# A minibinder along a strand edge of a peptidase C39-like protein

The binder covered an exposed strand edge, a neighbouring pocket and several flanking loops on a peptidase C39-like domain-containing protein from unclassified Queuovirinae. All structures and binding outcomes here were computed, and none was checked by experiment.

Target sequence: MMQHLMQPTPDSCMATCMGMIVGLSADQAYNEFHERLYYKRDKGEWYDDILDEYKIPYSYGHPRKNTIFGDAIFILTTPSLNMKGGTHAILALSTFEGNIRILDPIRGWPLKKYYVWGEPNLPNEVELTSWSVDLIIPARLEVK

Starting binder: MVEITKEQVEALREDLEEYGADWVMRRIIFDDKLYNVILRKDGTLEVRDARTNKPVTDVRIVD

Structure prediction before any mutation:
């Protein structure tokens, strides 16, 4: 199954989310994706360019809805817990049974807060309450 | 008692059709609390406390 990755730098959450989806290590995802997603704004690269390269099907999130449905992988934009006024990328995984699990790339950093689904159990956990859906990926990533 | 409007249920039904999913979930606010409202494709409607993820048994559908 999908393995949680810890982002290697404070600003590489997007690249790390892609690493979890395509099955790279955190360092490999950083080296391959971070410049494209974070620094090359003039080219307009985004998640969909990488998903197209990897032949991973997806649909775009609705700009005014935050619907979660199962079973799928959601790339979410959230308010940053660790950088005032910033945004943060995380994954939500939904199962056929209706369970939701958050994979937050900042999890594992000392003294950093990270999102969880539902009630927090540790001091650095924060309940996810606000998000927008960027892309939706079928949970069964079968190449056809 | 948590109240869910028919409009909210219809929005979930539209989501099921749009996404072709086994279930859909939207978060609502009722009486200043957050709830997750889940509609399955078999027609089952479930409301859960958003914080605890525990089912709410006292639910009414209203206009």

The binder's second strand paired with the target backbone at I68 and G70. Its first helix lay over target K65, T67 and F69, and a later loop reached target E119 and E127. The binder had 63 residues, so any higher number belongs to the target. Each step edited the incumbent, the best design up to that point.

## The paired strand and its pocket

Step 1 was W23S/M25I/N36I. Binder W23 filled a pocket formed by target I68, F69, G70, S94, G98 and I100, M25 lay against I68 and W117, and N36 grazed W117. Predicted binding was far weaker, with no reliable pose. Emptying the pocket was a likely cause, though the edits were not tested separately.

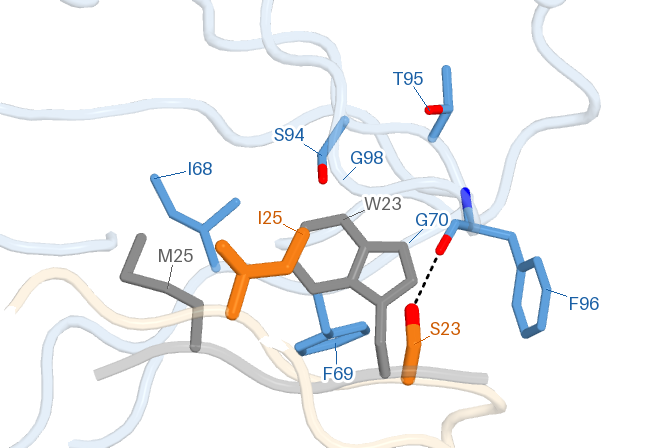
W23S and M25I near target I68, F69 and F96, with old side chains gray, new ones orange and target residues blue. The close-ups each come from a single predicted structure, whose polar contacts are dashed; some don't hold up in repeat predictions, and the text doesn't count them.

Step 2, again from the starting design, was Y19F/M25K/R27F. Binder Y19 rested on target T67 and F69, M25 on I68 and W117, and R27 on W131, with a hydrogen bond to the L128 backbone. The variant ranked far lower and could not be placed with confidence. Lysine probably brought a charge into a hydrophobic contact.

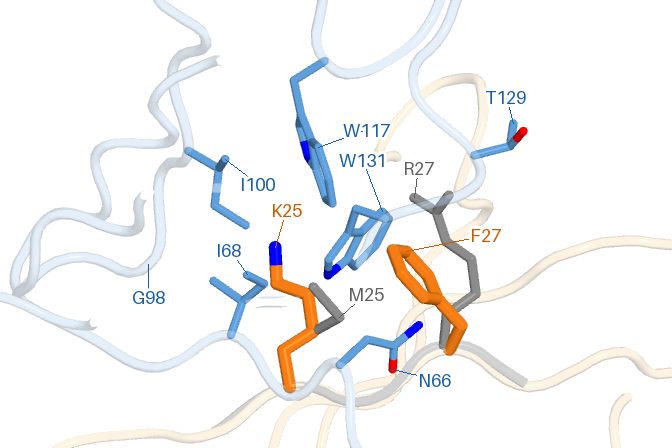
M25K and R27F, overlaid on the earlier pose, near target I68, W117 and W131.

Step 3 introduced A11E/M25L/R27Q. Binder A11, in the helix, had no steady partner, while M25 and R27 lay against target W117 and W131 respectively. Predicted binding was stronger, and this became the incumbent. L25 kept the backbone bond to I68 and the packing against W117, Q27 stayed on W131 without the L128 bond, and E11 made no lasting contact. These contacts did not explain the gain.

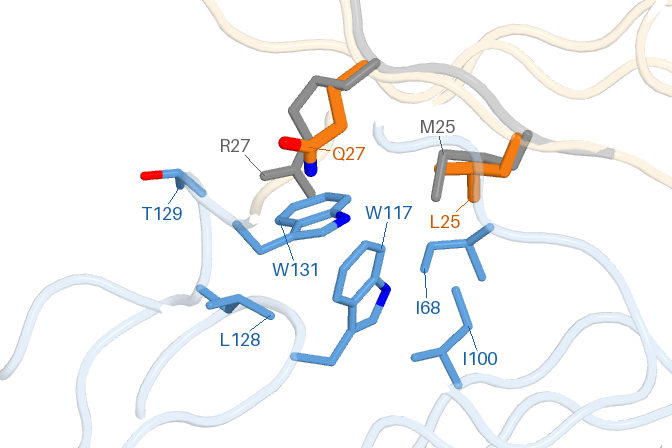
M25L and R27Q beside target I68, W117, L128 and W131.

In step 4, A21P/W23E/R51K changed binder A21, which touched target F69, W23 in the pocket, and R51, which bonded to the E119 backbone and formed a salt bridge with E127. The set was predicted to be severely damaging. No dependable pose emerged, plausibly because glutamate offered a largely nonpolar pocket a charge in place of a broad ring.

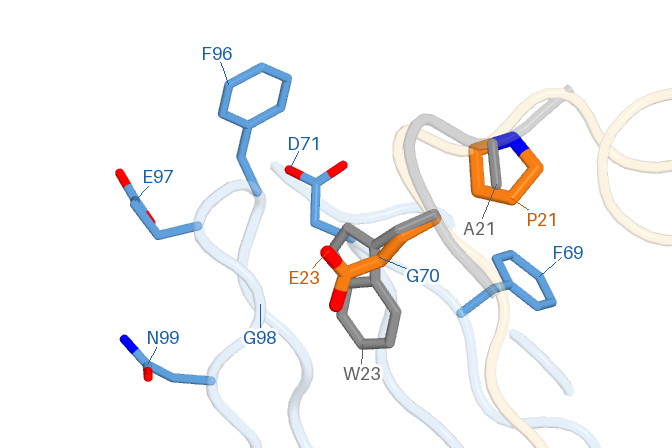
W23E and A21P, superposed on the earlier pose, near target F69, G70 and F96.

## The helix and the flanking contacts

Step 5 was E18Y/Y19E/A50F. Binder E18 formed a salt bridge with target K65, Y19 covered T67 and F69, and A50 just reached G118 and E127. This design ranked far below the incumbent and had no convincing pose. Losing the salt bridge, losing the aromatic cover and crowding the loop could each have contributed.

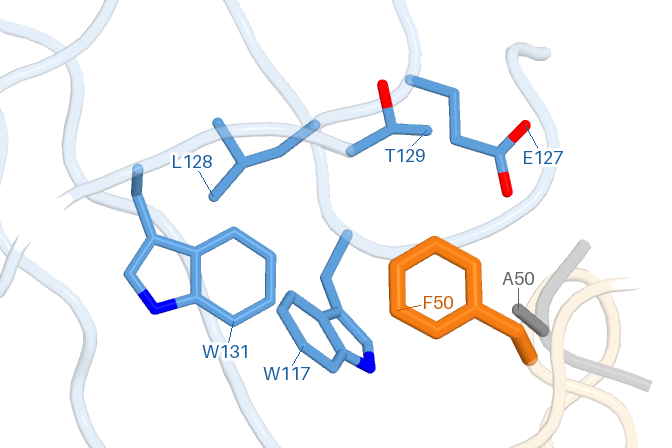
A50F near target W117, E127 and L128.

Step 6 combined D15E/Y19R/R40Q. Binder D15 paired with target K65 and hydrogen-bonded to T67, Y19 lay on T67 and F69, and R40 brushed E97. Predicted binding was much weaker, and the placement uncertain. Arginine may have been a poor cover for F69, particularly with the positive K65 nearby.

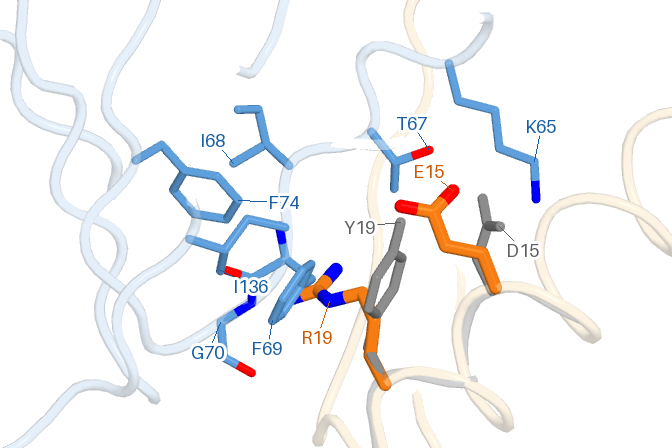
Y19R and D15E, overlaid on the earlier pose, by target K65, T67 and F69.

Step 7 made Y19F/R26Q/L34Y. Besides binder Y19 on target T67 and F69, it changed R26, which bonded to T67 close to the like charge of K65, and L34, which touched T129. The variant ranked lower and was set aside, though it kept a pose. F19 met F69 and I136 but left T67, Q26 still bonded to T67, and Y34 stayed on T129. Elsewhere, binder E18 lost its salt bridge and D22 its backbone bond to G70, which may have outweighed D22 no longer sitting near the acidic D71. The surviving pose suggested that Y19F alone did not account for step 2.

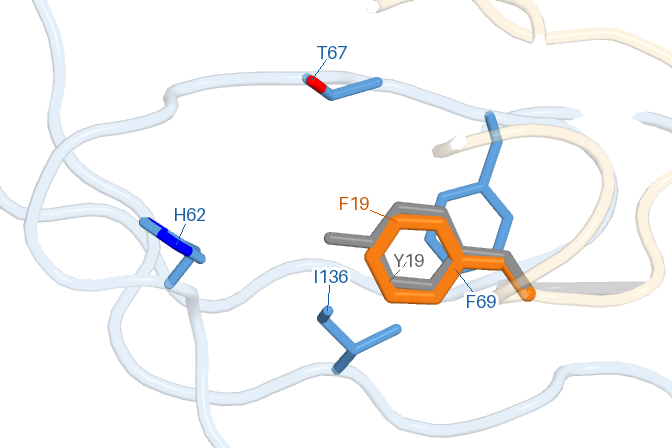
Y19F among target T67, F69 and I136.

## Both faces of the strand

Step 8 was D22W/W23Y/R26D. Binder D22 bonded to the backbone of target G70 and leaned on F96, W23 occupied the pocket, and R26 lay against K65 and T67. These edits were predicted to be highly damaging, leaving no trustworthy pose. Tyrosine may not have matched tryptophan's size and hydrogen bonding, although the added bulk at position 22 was also suspect.

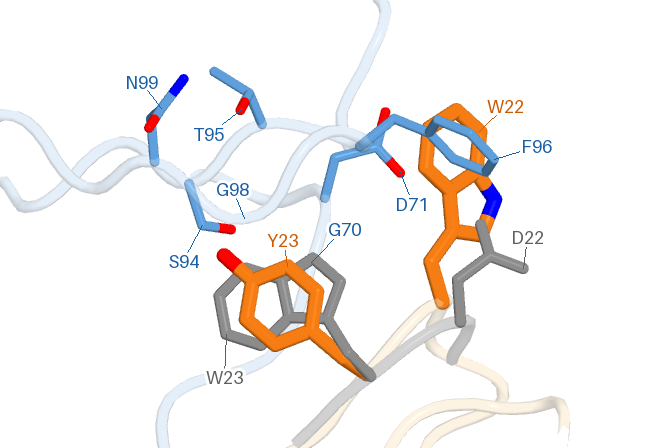
W23Y and D22W, set on the earlier pose, near target G70, D71 and F96.

In step 9, L25P/R26L/A50D altered binder L25, which was backbone-bonded to target I68, R26 at T67, and A50 at the fringe of G118 and E127. The design ranked far lower, without a settled pose. Proline lacks the amide hydrogen used in strand pairing and probably disrupted it, while leucine could not supply a side-chain bond to T67.

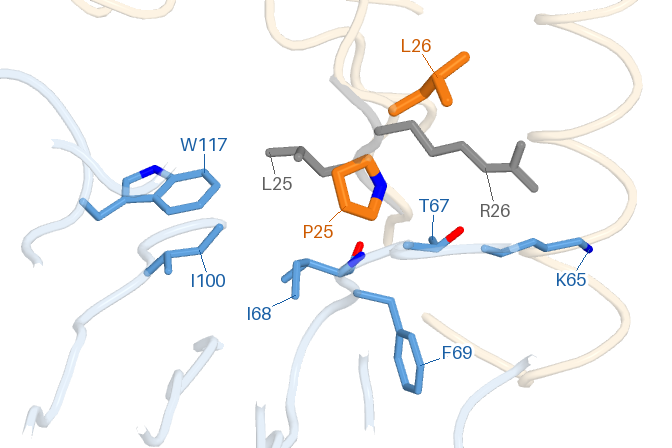
L25P and R26L, overlaid on the earlier pose, near target T67, I68 and W117.

Step 10 tried L25K/R26W/R51H, where binder L25 had touched target W117, R26 had bonded to T67, and R51 had paired with E127. Much weaker predicted binding followed, with no reliable placement. As in step 2, lysine at position 25 likely suited its hydrophobic surroundings poorly, and histidine was unlikely to preserve the salt bridge.

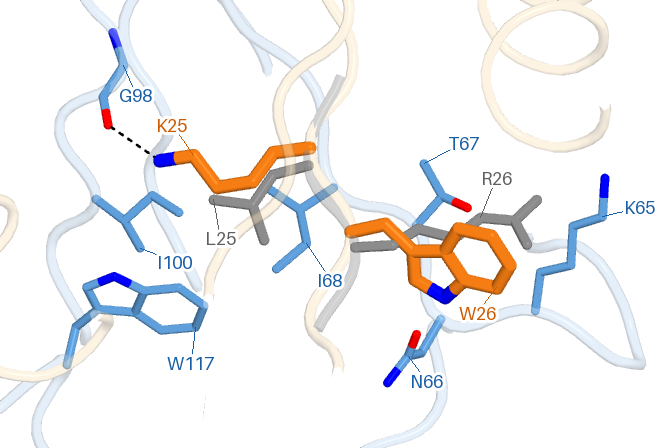
L25K and R26W beside target K65, T67, I68 and W117.

Step 11 was W23R/R26M/T57E. Binder W23 sat in the pocket and R26 against target K65 and T67, while T57 had no regular contact. The variant fell far below the incumbent and lacked a credible pose. Arginine is large, but its flexible, charged side chain presumably could not stand in for the indole ring.

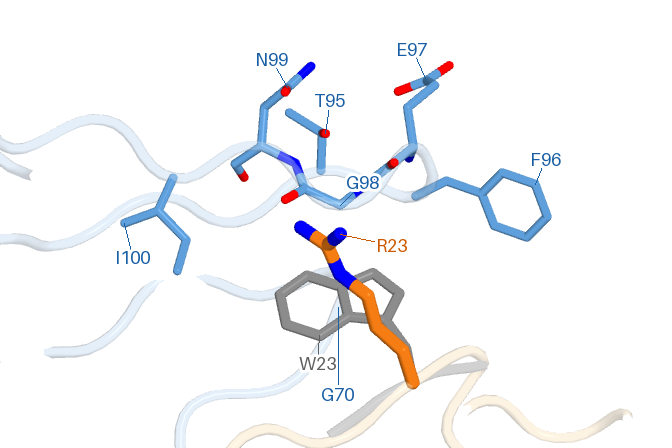
W23R, superposed on the earlier pose, near target G70, F96 and I100.

Step 12 brought D22E/L25A/T52N. Binder D22 lay at target G70 and F96, L25 at I68 and W117, and T52 skimmed E119. Predicted binding was far weaker, and no pose was well defined. Alanine was probably too short to reach W117, and a longer acid at position 22 may have worsened repulsion from D71.

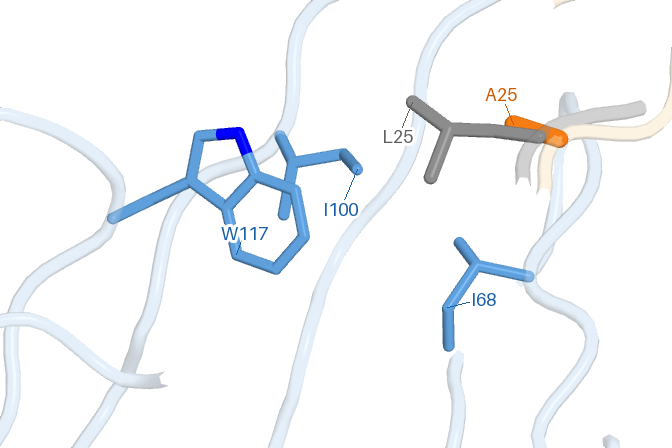
L25A near target I68, I100 and W117.

## From the rim to the centre

Step 13, D15Q/Y19Q/A50Y, changed binder D15 at target K65 and T67, Y19 over T67 and F69, and A50 beside G118 and E127. It ranked much lower, with the binder's position unresolved. As in step 5, the edits removed both an acid facing K65 and the ring over F69 while enlarging position 50, so the same possible causes applied.

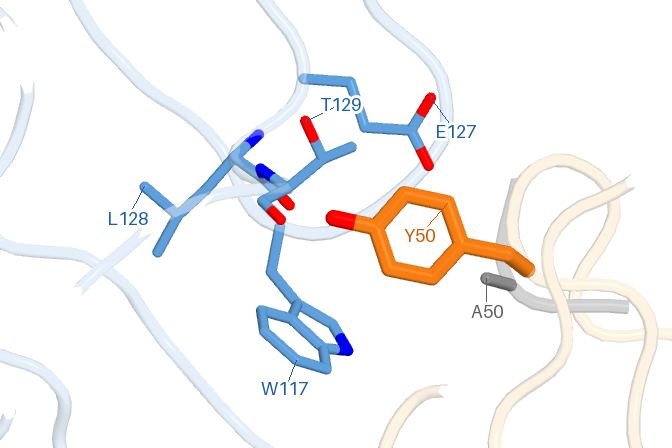
A50Y, overlaid on the earlier pose, near target W117, E127 and T129.

Step 14 was W23H/Q27W/R40K. Binder W23 filled the pocket, Q27 rested on target W131, and R40 lightly touched E97. The combination was predicted to be very damaging and gave no dependable pose. Histidine likely left part of the pocket empty, and tryptophan at position 27 may have crowded W131.

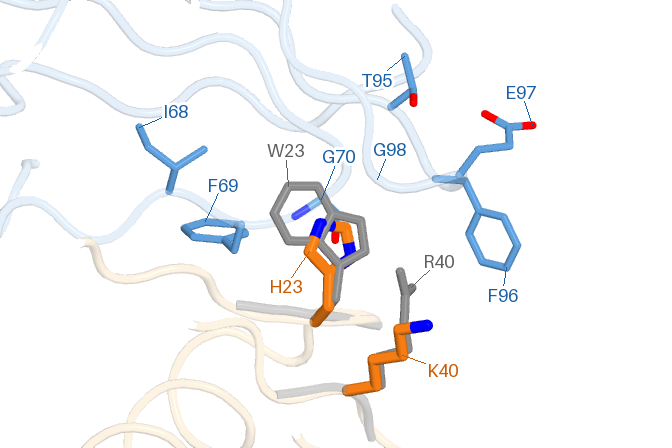
W23H and R40K, set on the earlier pose, near target F69, F96 and E97.

Step 15 made V24I/R26N/D42N. Binder V24 lay against target T67 and F69, R26 bonded to T67 beside K65, and D42 had no steady target contact. Predicted binding was far stronger, and the variant became the incumbent. I24 kept valine's partners, N26 kept the T67 hydrogen bond, and N42 still made no steady contact. Binder W23 added packing against F96, and L25 against I68. On the helix, E11 took over from E18 in bridging to K65, and D15 let go of T67. Removing a positive charge near K65 and filling more space over F69 plausibly seated the strand better. Charge relief was no guarantee, however, since R26Q had belonged to a lower-ranked set.

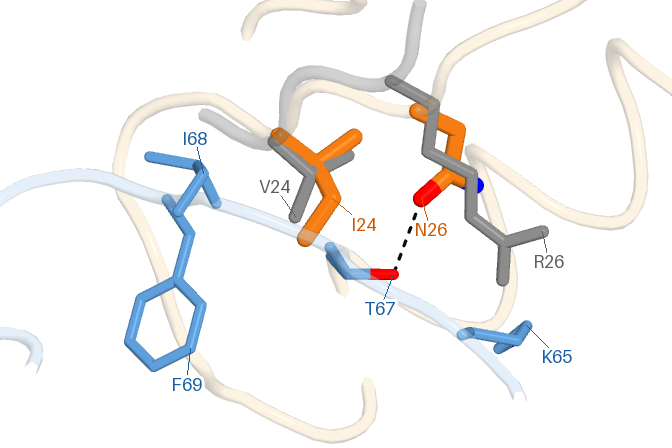
V24I and R26N beside target K65, T67 and F69.

Step 16 applied E11N/D22Y/L25G to this new incumbent. Binder E11 paired with target K65, D22 lay at G70 and F96, and L25 against I68 and W117. The result ranked far lower and could not be docked convincingly. Glycine probably cost both packing and strand stability, and asparagine could not maintain the salt bridge.

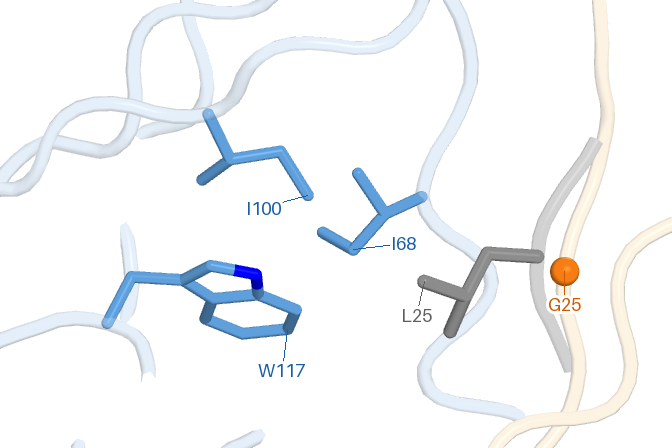
L25G, overlaid on the earlier pose, near target I68, I100 and W117.

## The whole interface

The best design came from step 15 and carried A11E/V24I/M25L/R26N/R27Q/D42N. It ranked far above the start, with a confidently predicted interface.

Final binder: MVEITKEQVEELREDLEEYGADWILNQIIFDDKLYNVILRKNGTLEVRDARTNKPVTDVRIVD

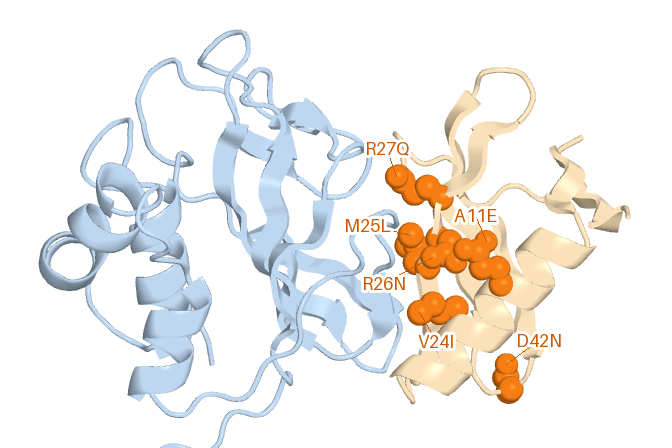
The final complex, with the target pale blue, the binder pale orange and side chains that differ from the start as orange spheres.

The predictions favored a binder strand paired with target I68 and G70, with tryptophan at position 23 filling the pocket and a medium-sized hydrophobic residue such as leucine at 25 reaching W117. Around these, they favored isoleucine at 24 and tyrosine at 19 over F69, asparagine at 26 bonding to T67, and glutamine at 27 against W131, where it also bonded to N66 and the T129 backbone. At the rim, the best model matched binder E11 and D15 with target K65, and binder R51 and K54 with target E127 and E119 respectively.

Because edits always came in groups, these preferences remained inferences. The predictions argued against replacing W23, against lysine, proline or very small residues at 25, and against non-aromatic residues at 19. Every set that replaced binder D22 or enlarged A50 also had far weaker predicted binding.